The binder covers a largely helical face of a DUF4290 domain-containing protein, where acidic and basic side chains lie among hydrophobic ones and neighbouring loops add prolines and phenylalanines. All structures and outcomes here are computed, not measured.

Target: MFVEQKKPKDFDCGYNLDRMIDSLPRIEDEDERIEYAERAVGLIKQSHPGWVDENGDSKEAWNHFFHLADYDPTEYGITNPFNE

Starting antibody Fv, numbered sequentially along each chain: VH: EVQLVESGGGLVQPGGSLRLSCAASGFPFEKIFMNWVRQAPGKGLEWVGEIRAKRRKYTTHYAESVKGRFTISRDDSKNSLYLQMNSLKTEDTAVYYCAREGAPYFTVWNEEDLYMPWGQGTTVTVSS VL: DIVMTQTPLSLSVTPGQPASISCKSSQSVQTSVGFYKLNWVLQKPGQSPQRLIYEASNRDSGVPDRFSGSGSGTDFTLKISRVEAEDVGVYYCMQSLRLYTFGQGTKLEIK

Predicted structure:
Amino acid sequence: MFVEQKKPKDFDCGYNLDRMIDSLPRIEDEDERIEYAERAVGLIKQSHPGWVDENGDSKEAWNHFFHLADYDPTEYGITNPFNE
Amino acid sequence: EVQLVESGGGLVQPGGSLRLSCAASGFPFEKIFMNWVRQAPGKGLEWVGEIRAKRRKYTTHYAESVKGRFTISRDDSKNSLYLQMNSLKTEDTAVYYCAREGAPYFTVWNEEDLYMPWGQGTTVTVSS
Amino acid sequence: DIVMTQTPLSLSVTPGQPASISCKSSQSVQTSVGFYKLNWVLQKPGQSPQRLIYEASNRDSGVPDRFSGSGSGTDFTLKISRVEAEDVGVYYCMQSLRLYTFGQGTKLEIK
């Protein structure tokens, strides 16, 4: 079995998060793409519970998502709800 | 906790108009997509339409059976959802429920926020 | 429109026995990333509907583990491993991929 030697971008979230974020530009349907991005942020919240407030909101999780992306998510209809 | 309360139902003649309201509380209404679903007497559930949140530009979608006659709107400052029903037909007779869609992952933390709660409904009767 | 077809439309079950409800969609309800937008909803007598299952197999919070959902392609199943008196009501499958459409409903009664 051949396995790529790349480490996860966020060790606490593992390779599943990396695959989700990297796949977003290839999702053609905008509604599906935005929903999948929101799922990726959900994984970040689960791995970083100290970043999540009583209402389930996390500016930190969204900032982290945008930091982890190798592309500009706003070009794909994904906006940070804590920035305009 | 989460509450959805419909109002504005009543008796109306065919061709008439009626406006339903849904008062929401216990969740960040402005971030959540909202739906109207109806149930005719003795019949199953029928989706009526949805309105999305501000981040999706408040886009609306409607079932074919009501398209062009019904309009969904929302007022985020009042935590309120509306259904304007025009050109009513006898087949529009139903209990109308408002329902939130499962919360977006970015606004919620746990599985309970994936729950799709429904209001108790308001009755619309269209009768000549 | 995606048509949802349920079978049976009525089911009478002895308490403690299993129950199974089938739902077939006229076309795929799967997203491009593999999630099934298939839901199961229960309406108990005199109550508002409540969702039991989302994405074909995930139980909502508070739903007993005797309820399970499965399926792939266009064929989906809701199972109740041991029916209880509180399970009576009408069960609907609902797709949420392209707009929303409900199946006809399956009335579950206790024999």

Each mutant is built from and compared with the best design so far, initially this one.

Problem: Before I order heavy-chain Trp109 to Ser with light-chain Ser32 to Lys, does the pair hurt predicted binding?

Solution: Yes, badly. In CDR-H3, Trp109 rests against target Lys45, Gln46, Pro49 and Val52, while Ser32 in CDR-L1 hydrogen-bonds to target Glu32. The mutant cannot be placed reliably, leaving it unclear whether the lost ring or the added charge matters.

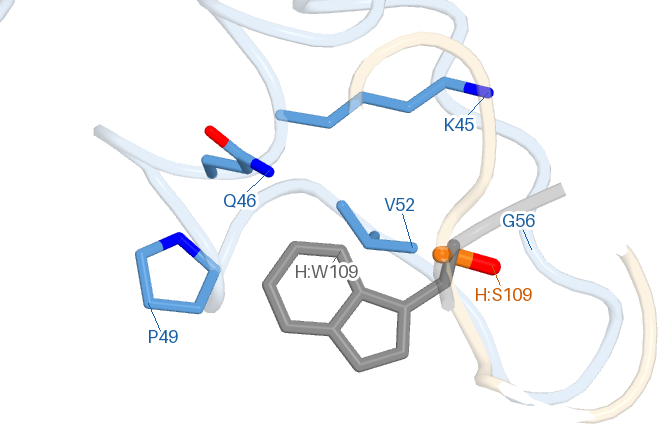
Heavy-chain Trp109 to Ser, old side chain gray and new orange, with target Lys45, Gln46, Pro49 and Val52 in blue. The close-ups each come from a single predicted structure, whose polar contacts are dashed; the text counts only contacts that most of the models share.

Problem: Do heavy-chain Phe106 to Tyr and light-chain Phe35 to Tyr improve complementarity?

Solution: No, predicted binding is about unchanged. The binder shifts, and heavy-chain 106 leaves target Lys45, Trp62 and Pro81 for Arg39, against which heavy-chain Tyr105 stops packing. Light-chain Tyr35, still aromatic, keeps target Tyr36 and Arg39.

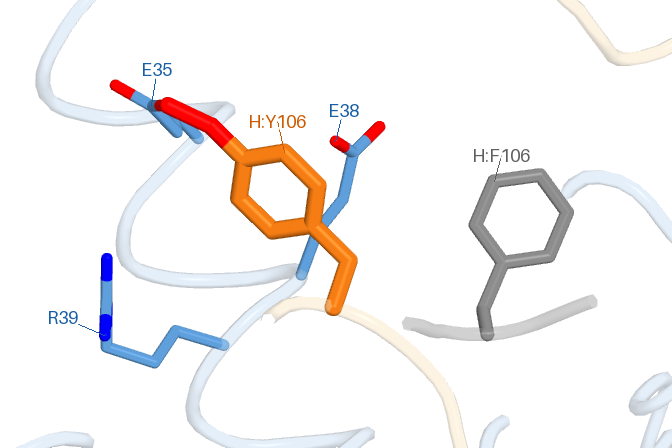
Heavy-chain Phe106 to Tyr near target Glu35, Glu38 and Arg39, with the old binder laid onto the new pose.

Problem: Were the binder to carry heavy-chain Thr107 to Ile and Trp109 to Asn, how would it fare?

Solution: Likely on par with the best design so far. Position 107 only grazes the target either way, and Asn109 trades tryptophan's packing for a light touch along target Val52 to Gly56. The large ring appears dispensable.

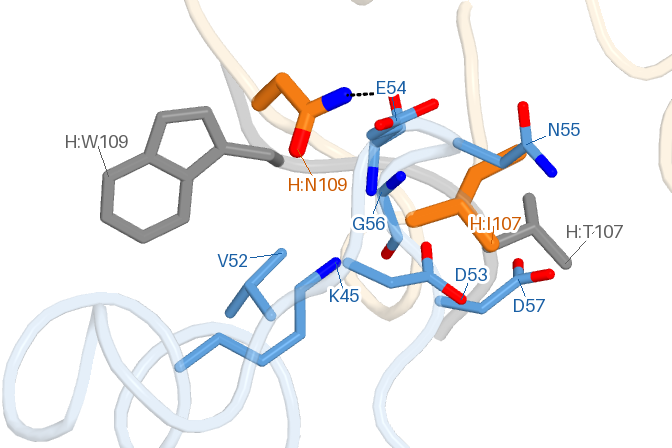
Heavy-chain Thr107 to Ile and Trp109 to Asn beside target Lys45 and Val52 through Asp57.

Problem: Is heavy-chain Val108 to Asp with light-chain Ser32 to Lys expected to hurt binding?

Solution: Yes, severely. Val108 only brushes target Lys45 beforehand, and the mutant has no dependable pose. Lys32 now features in two failures, making it suspect despite the acidic target Glu32 nearby, though it is never tested alone.

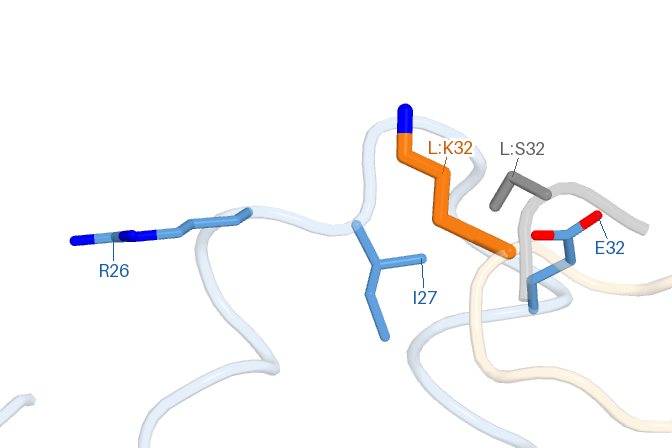
Light-chain Ser32 to Lys with target Arg26, Ile27 and Glu32.

Problem: Do heavy-chain Arg55 to Tyr and Thr107 to Leu improve the fit?

Solution: Yes, predicted binding improves, and both swaps carry forward. In CDR-H2, Tyr55 replaces a salt bridge to target Glu38 with a hydrogen bond and packs against target Pro81, plausibly suiting a half-polar, half-hydrophobic spot. Leu107 stays peripheral. Heavy-chain Phe106 gains target Val41 and Phe82, while heavy-chain Lys31 loses its salt bridge to target Asp57. The gain belongs to the pair.

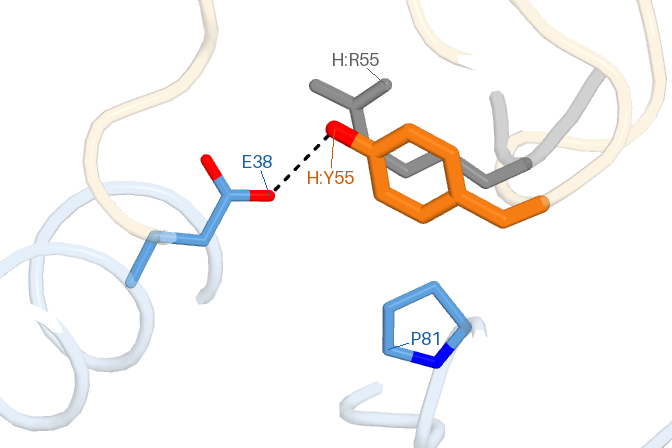
Heavy-chain Arg55 to Tyr with target Glu38 and Pro81.

Problem: How would a mutant with heavy-chain Tyr55 to Met and light-chain Glu55 to Tyr fare?

Solution: Likely far worse, with no trustworthy pose. Methionine lacks the hydroxyl for target Glu38, and tyrosine cannot reproduce the CDR-L2 salt bridge from Glu55 to target Arg39. Either loss could matter.

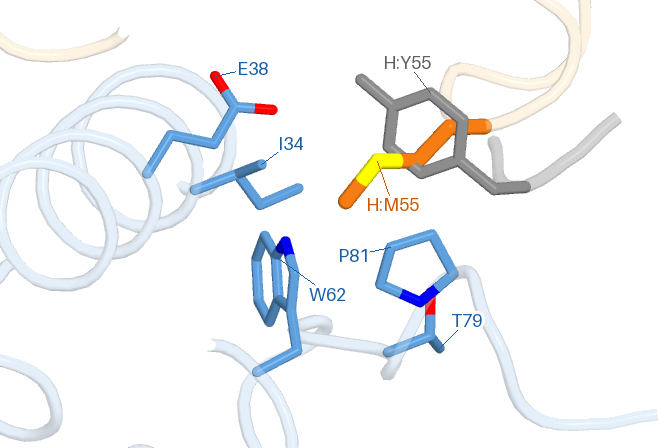
Heavy-chain Tyr55 to Met among target Ile34, Glu38, Trp62 and Pro81.

Problem: Before heavy-chain Leu107 to Tyr and light-chain Val33 to Asp go on the order sheet, do they hurt?

Solution: Yes, predicted binding suffers greatly, and no clear pose emerges. Leu107 hardly meets the target, but Val33 in CDR-L1 nestles against target Ile27 and Tyr36. Putting a charge against that hydrophobic patch is a plausible cause.

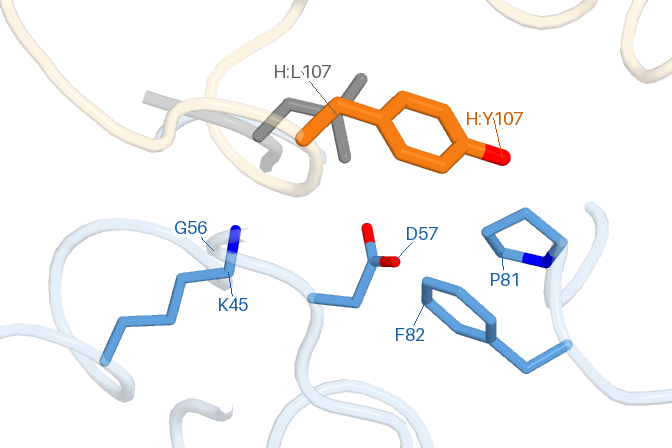
Heavy-chain Leu107 to Tyr near target Lys45, Gly56, Asp57 and Phe82.

Problem: Do heavy-chain Lys31 to Tyr and light-chain Ser32 to Tyr improve complementarity?

Solution: Yes, modelled binding improves, and both are kept. In CDR-H1, Tyr31 covers target Pro81 and Phe82, where lysine reaches only Phe82. Light-chain Tyr32 gives up serine's side-chain hydrogen bond to target Glu32, keeps the backbone one and leans on target Ile27. The added packing may outweigh contacts lost by heavy-chain Tyr105 and Trp109.

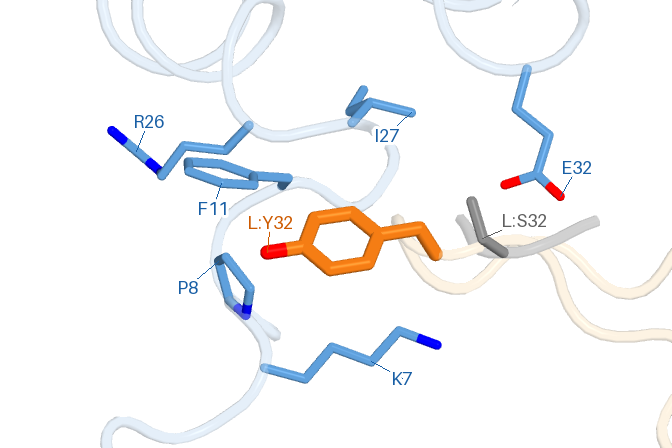
Light-chain Ser32 to Tyr with target Phe11, Arg26, Ile27 and Glu32.

Problem: Were the binder to carry heavy-chain Tyr31 to Asp and light-chain Tyr32 to Phe, how would it compare?

Solution: Likely far worse. Asp31 loses the packing against target Pro81 and Phe82, and heavy-chain Phe106 loses a backbone hydrogen bond to target Ser58. Phe32 keeps tyrosine's contacts and adds target Arg26. The contacts point to Asp31, but the missing hydroxyl at 32 may also count.

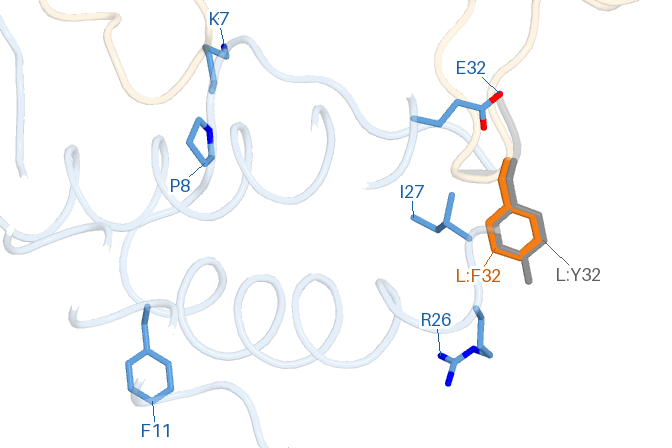
Light-chain Tyr32 to Phe with target Pro8, Arg26, Ile27 and Glu32.

Problem: Do light-chain Val33 to Leu and Lys37 to Asp harm predicted binding?

Solution: Yes, greatly, and the pose becomes uncertain. Lys37 in CDR-L1 forms a salt bridge with target Glu35, so aspartate may turn attraction into repulsion, even with target Arg39 close by. Leucine may also crowd valine's place against target Ile27 and Tyr36.

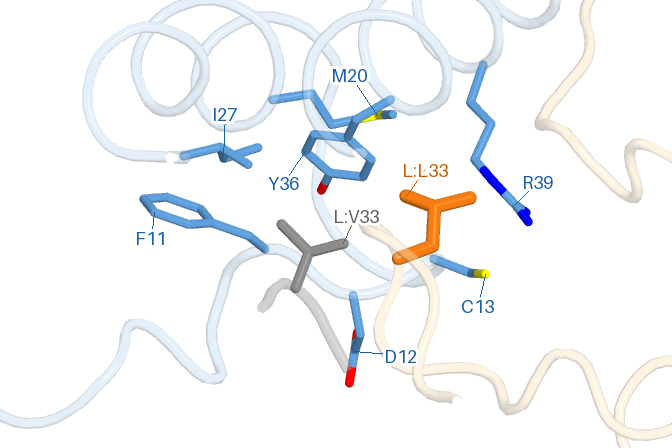
Light-chain Val33 to Leu, laid onto the earlier pose, near target Phe11, Ile27 and Tyr36.

Problem: Do heavy-chain Tyr55 to Phe and light-chain Tyr32 to Phe improve the interface?

Solution: No, computed binding worsens sharply. The binder shifts, and Phe55 keeps target Pro81 but loses the hydrogen bond to target Glu38. Phe32 again retains its contacts and adds target Arg26. The lost bond is a tempting explanation, yet both Phe32 mutants fare poorly, so either hydroxyl could matter.

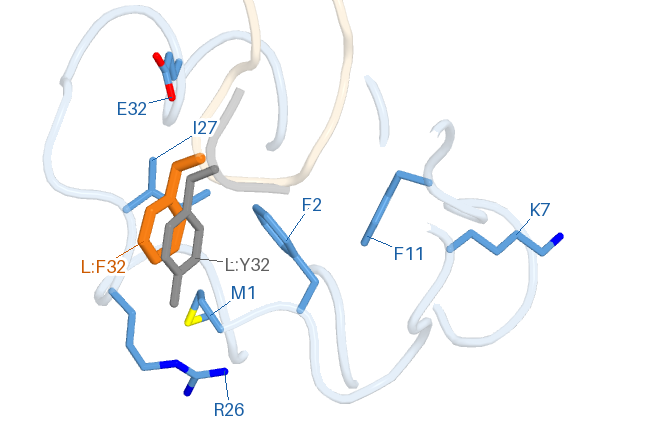
Light-chain Tyr32 to Phe with target Phe2, Phe11, Arg26, Ile27 and Glu32.

Problem: How would the binder fare with heavy-chain Arg56 to Phe and Val108 to Phe?

Solution: Likely much worse, with no reliable placement. Arg56 in CDR-H2 pairs with target Asp31 and lies against Ile34, and phenylalanine cannot supply the charge. Extra bulk at 108 might also disturb the backbone hydrogen bond it now makes to target Lys45.

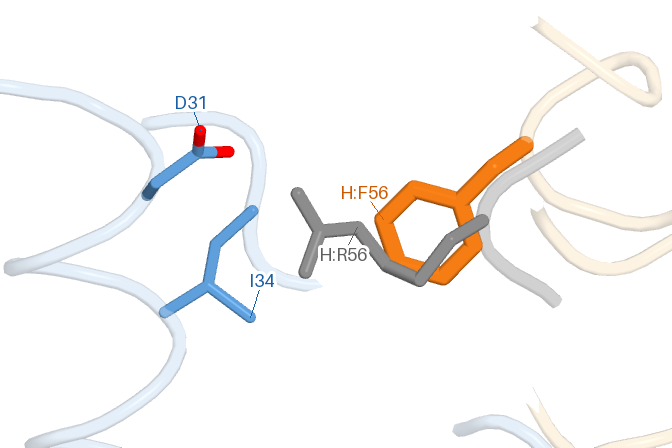
Heavy-chain Arg56 to Phe, laid onto the earlier pose, beside target Asp31 and Ile34.

Problem: Before I order heavy-chain Trp109 to Ile with light-chain Tyr32 to Asp, does the pair hurt?

Solution: No, it is predicted to be essentially neutral, and it is not kept. Ile109 retains target Gly56 but loses Val52. Asp32 keeps the backbone bond to target Glu32, but loses Ile27 and brings like charges together, while light-chain Arg98 loses its salt bridge to that glutamate. The contacts do not explain this tolerance.

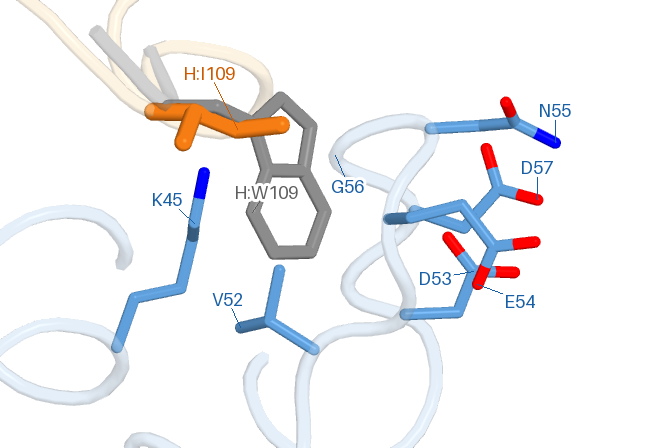
Heavy-chain Trp109 to Ile near target Lys45, Val52 and Gly56.

Problem: Do heavy-chain Arg56 to Gln and light-chain Glu55 to Leu improve complementarity?

Solution: No, predicted binding is far worse, without a convincing pose. These neutral side chains cannot form the salt bridges to target Asp31 and Arg39, respectively, suggesting that at least one of those pairings matters.

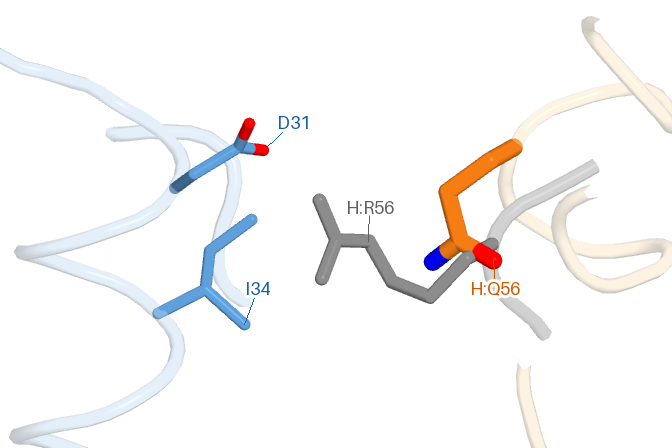
Heavy-chain Arg56 to Gln, laid onto the earlier pose, beside target Asp31 and Ile34.

Problem: Were the binder to carry light-chain Val33 to Trp and Lys37 to Tyr, how would it fare?

Solution: Likely far below the best design so far, and its position is unresolved. Tryptophan may be too large for valine's spot against target Ile27 and Tyr36, while tyrosine forfeits the salt bridge to target Glu35.

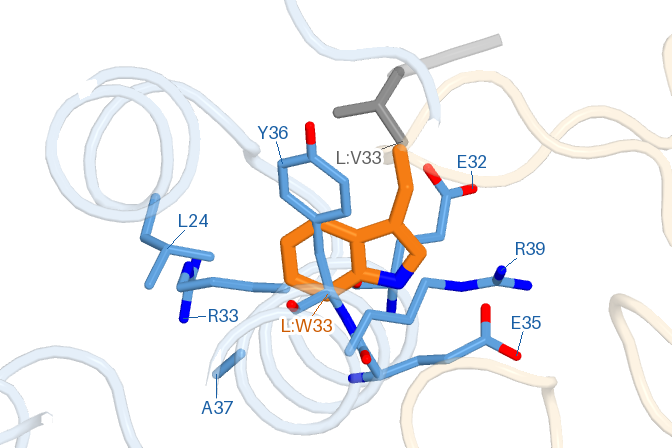
Light-chain Val33 to Trp, laid onto the earlier pose, near target Glu32, Glu35, Tyr36 and Arg39.

Problem: Do light-chain Tyr32 to His and Phe35 to Leu hurt modelled binding?

Solution: Yes, it suffers. His32 hydrogen-bonds to target Glu32 through both backbone and side chain but loses Ile27. Leu35 keeps target Arg39 but loses Tyr36. Reduced CDR-L1 packing probably contributes.

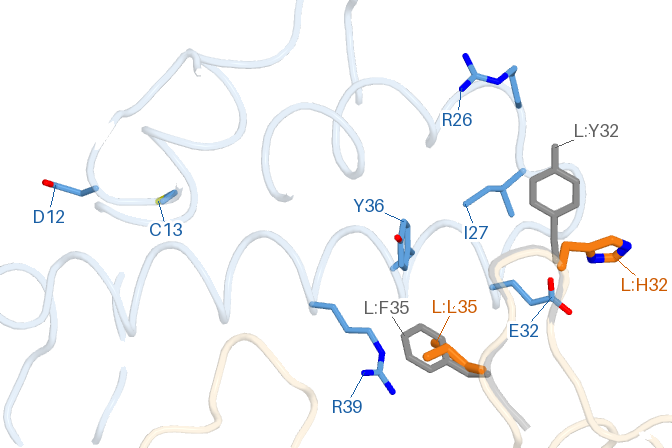
Light-chain Tyr32 to His and Phe35 to Leu with target Ile27, Glu32, Tyr36 and Arg39.

Problem: Do heavy-chain Val108 to Glu and light-chain Arg98 to Tyr improve the fit?

Solution: No, predicted binding falls steeply, leaving no credible pose. Tyrosine removes the CDR-L3 charge that pairs with target Glu32. Val108 meets target Lys45 through a backbone hydrogen bond, so an acidic side chain need not help. Their effects cannot be separated.

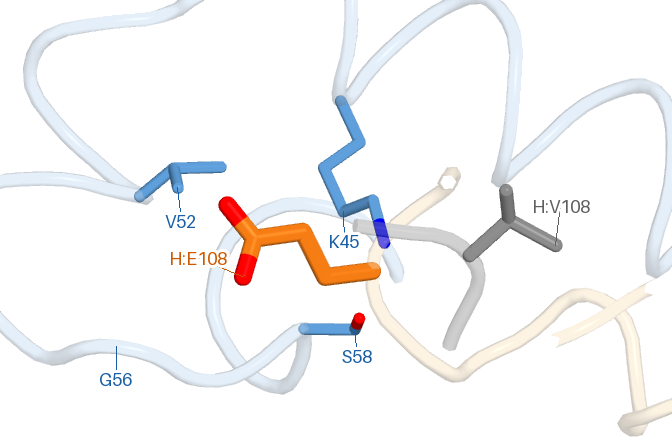
Heavy-chain Val108 to Glu, laid onto the earlier pose, near target Lys45, Val52, Gly56 and Ser58.

Problem: How would a mutant with heavy-chain Phe106 to Trp and light-chain Tyr36 to Asn fare?

Solution: Likely better, and both swaps are kept. Trp106 preserves phenylalanine's packing against target Glu38, Val41, Trp62, Pro81 and Phe82 and its backbone bonds to Lys45 and Ser58. It adds packing against target Ser58 and a hydrogen bond to Glu38, as a larger ring with an NH donor can. Light-chain 36, in CDR-L1, makes no lasting contact either way, so tryptophan is the likelier contributor, though untested alone.

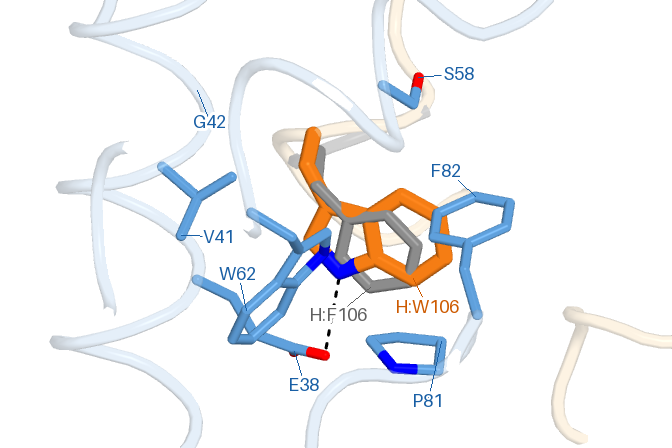
Heavy-chain Phe106 to Trp among target Glu38, Val41, Ser58, Trp62, Pro81 and Phe82.

This mutant is the best overall, ranking far above the start with a confidently predicted interface. It carries heavy-chain Tyr31, Tyr55, Trp106 and Leu107, and light-chain Tyr32 and Asn36.

Final design: VH: EVQLVESGGGLVQPGGSLRLSCAASGFPFEYIFMNWVRQAPGKGLEWVGEIRAKYRKYTTHYAESVKGRFTISRDDSKNSLYLQMNSLKTEDTAVYYCAREGAPYWLVWNEEDLYMPWGQGTTVTVSS VL: DIVMTQTPLSLSVTPGQPASISCKSSQSVQTYVGFNKLNWVLQKPGQSPQRLIYEASNRDSGVPDRFSGSGSGTDFTLKISRVEAEDVGVYYCMQSLRLYTFGQGTKLEIK

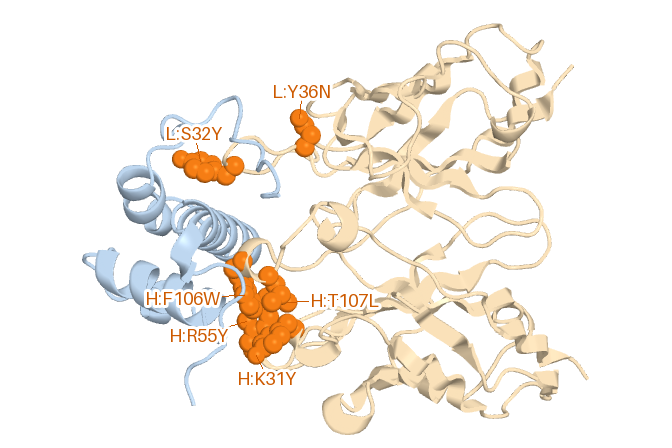
The whole final complex, with the target pale blue, the binder pale orange and side chains that differ from the start as orange spheres.

Against this target, the predictions favor aromatic side chains that can also donate hydrogen bonds: heavy-chain Tyr55 and Trp106 both engage target Glu38 while covering the hydrophobic surface around Pro81. A second patch, around target Ile27 and Tyr36, suits light-chain Tyr32, a compact Val33 and an aromatic ring at 35. Complementary charges complete the interface, with heavy-chain Arg52 and Arg56 facing target Asp31, light-chain Lys37 facing target Glu35, light-chain Glu55 facing target Arg39, and light-chain Arg98 facing target Asp29 and Glu32. Heavy-chain 107 and 109 appear more forgiving.

Because the swaps come in pairs, warnings about single positions remain inferences. The predictions disfavor removing those salt bridges, replacing heavy-chain Tyr55 or light-chain Tyr32 with phenylalanine, placing aspartate at heavy-chain 31 or lysine at light-chain 32, and adding charge or bulk at light-chain 33 or heavy-chain 108.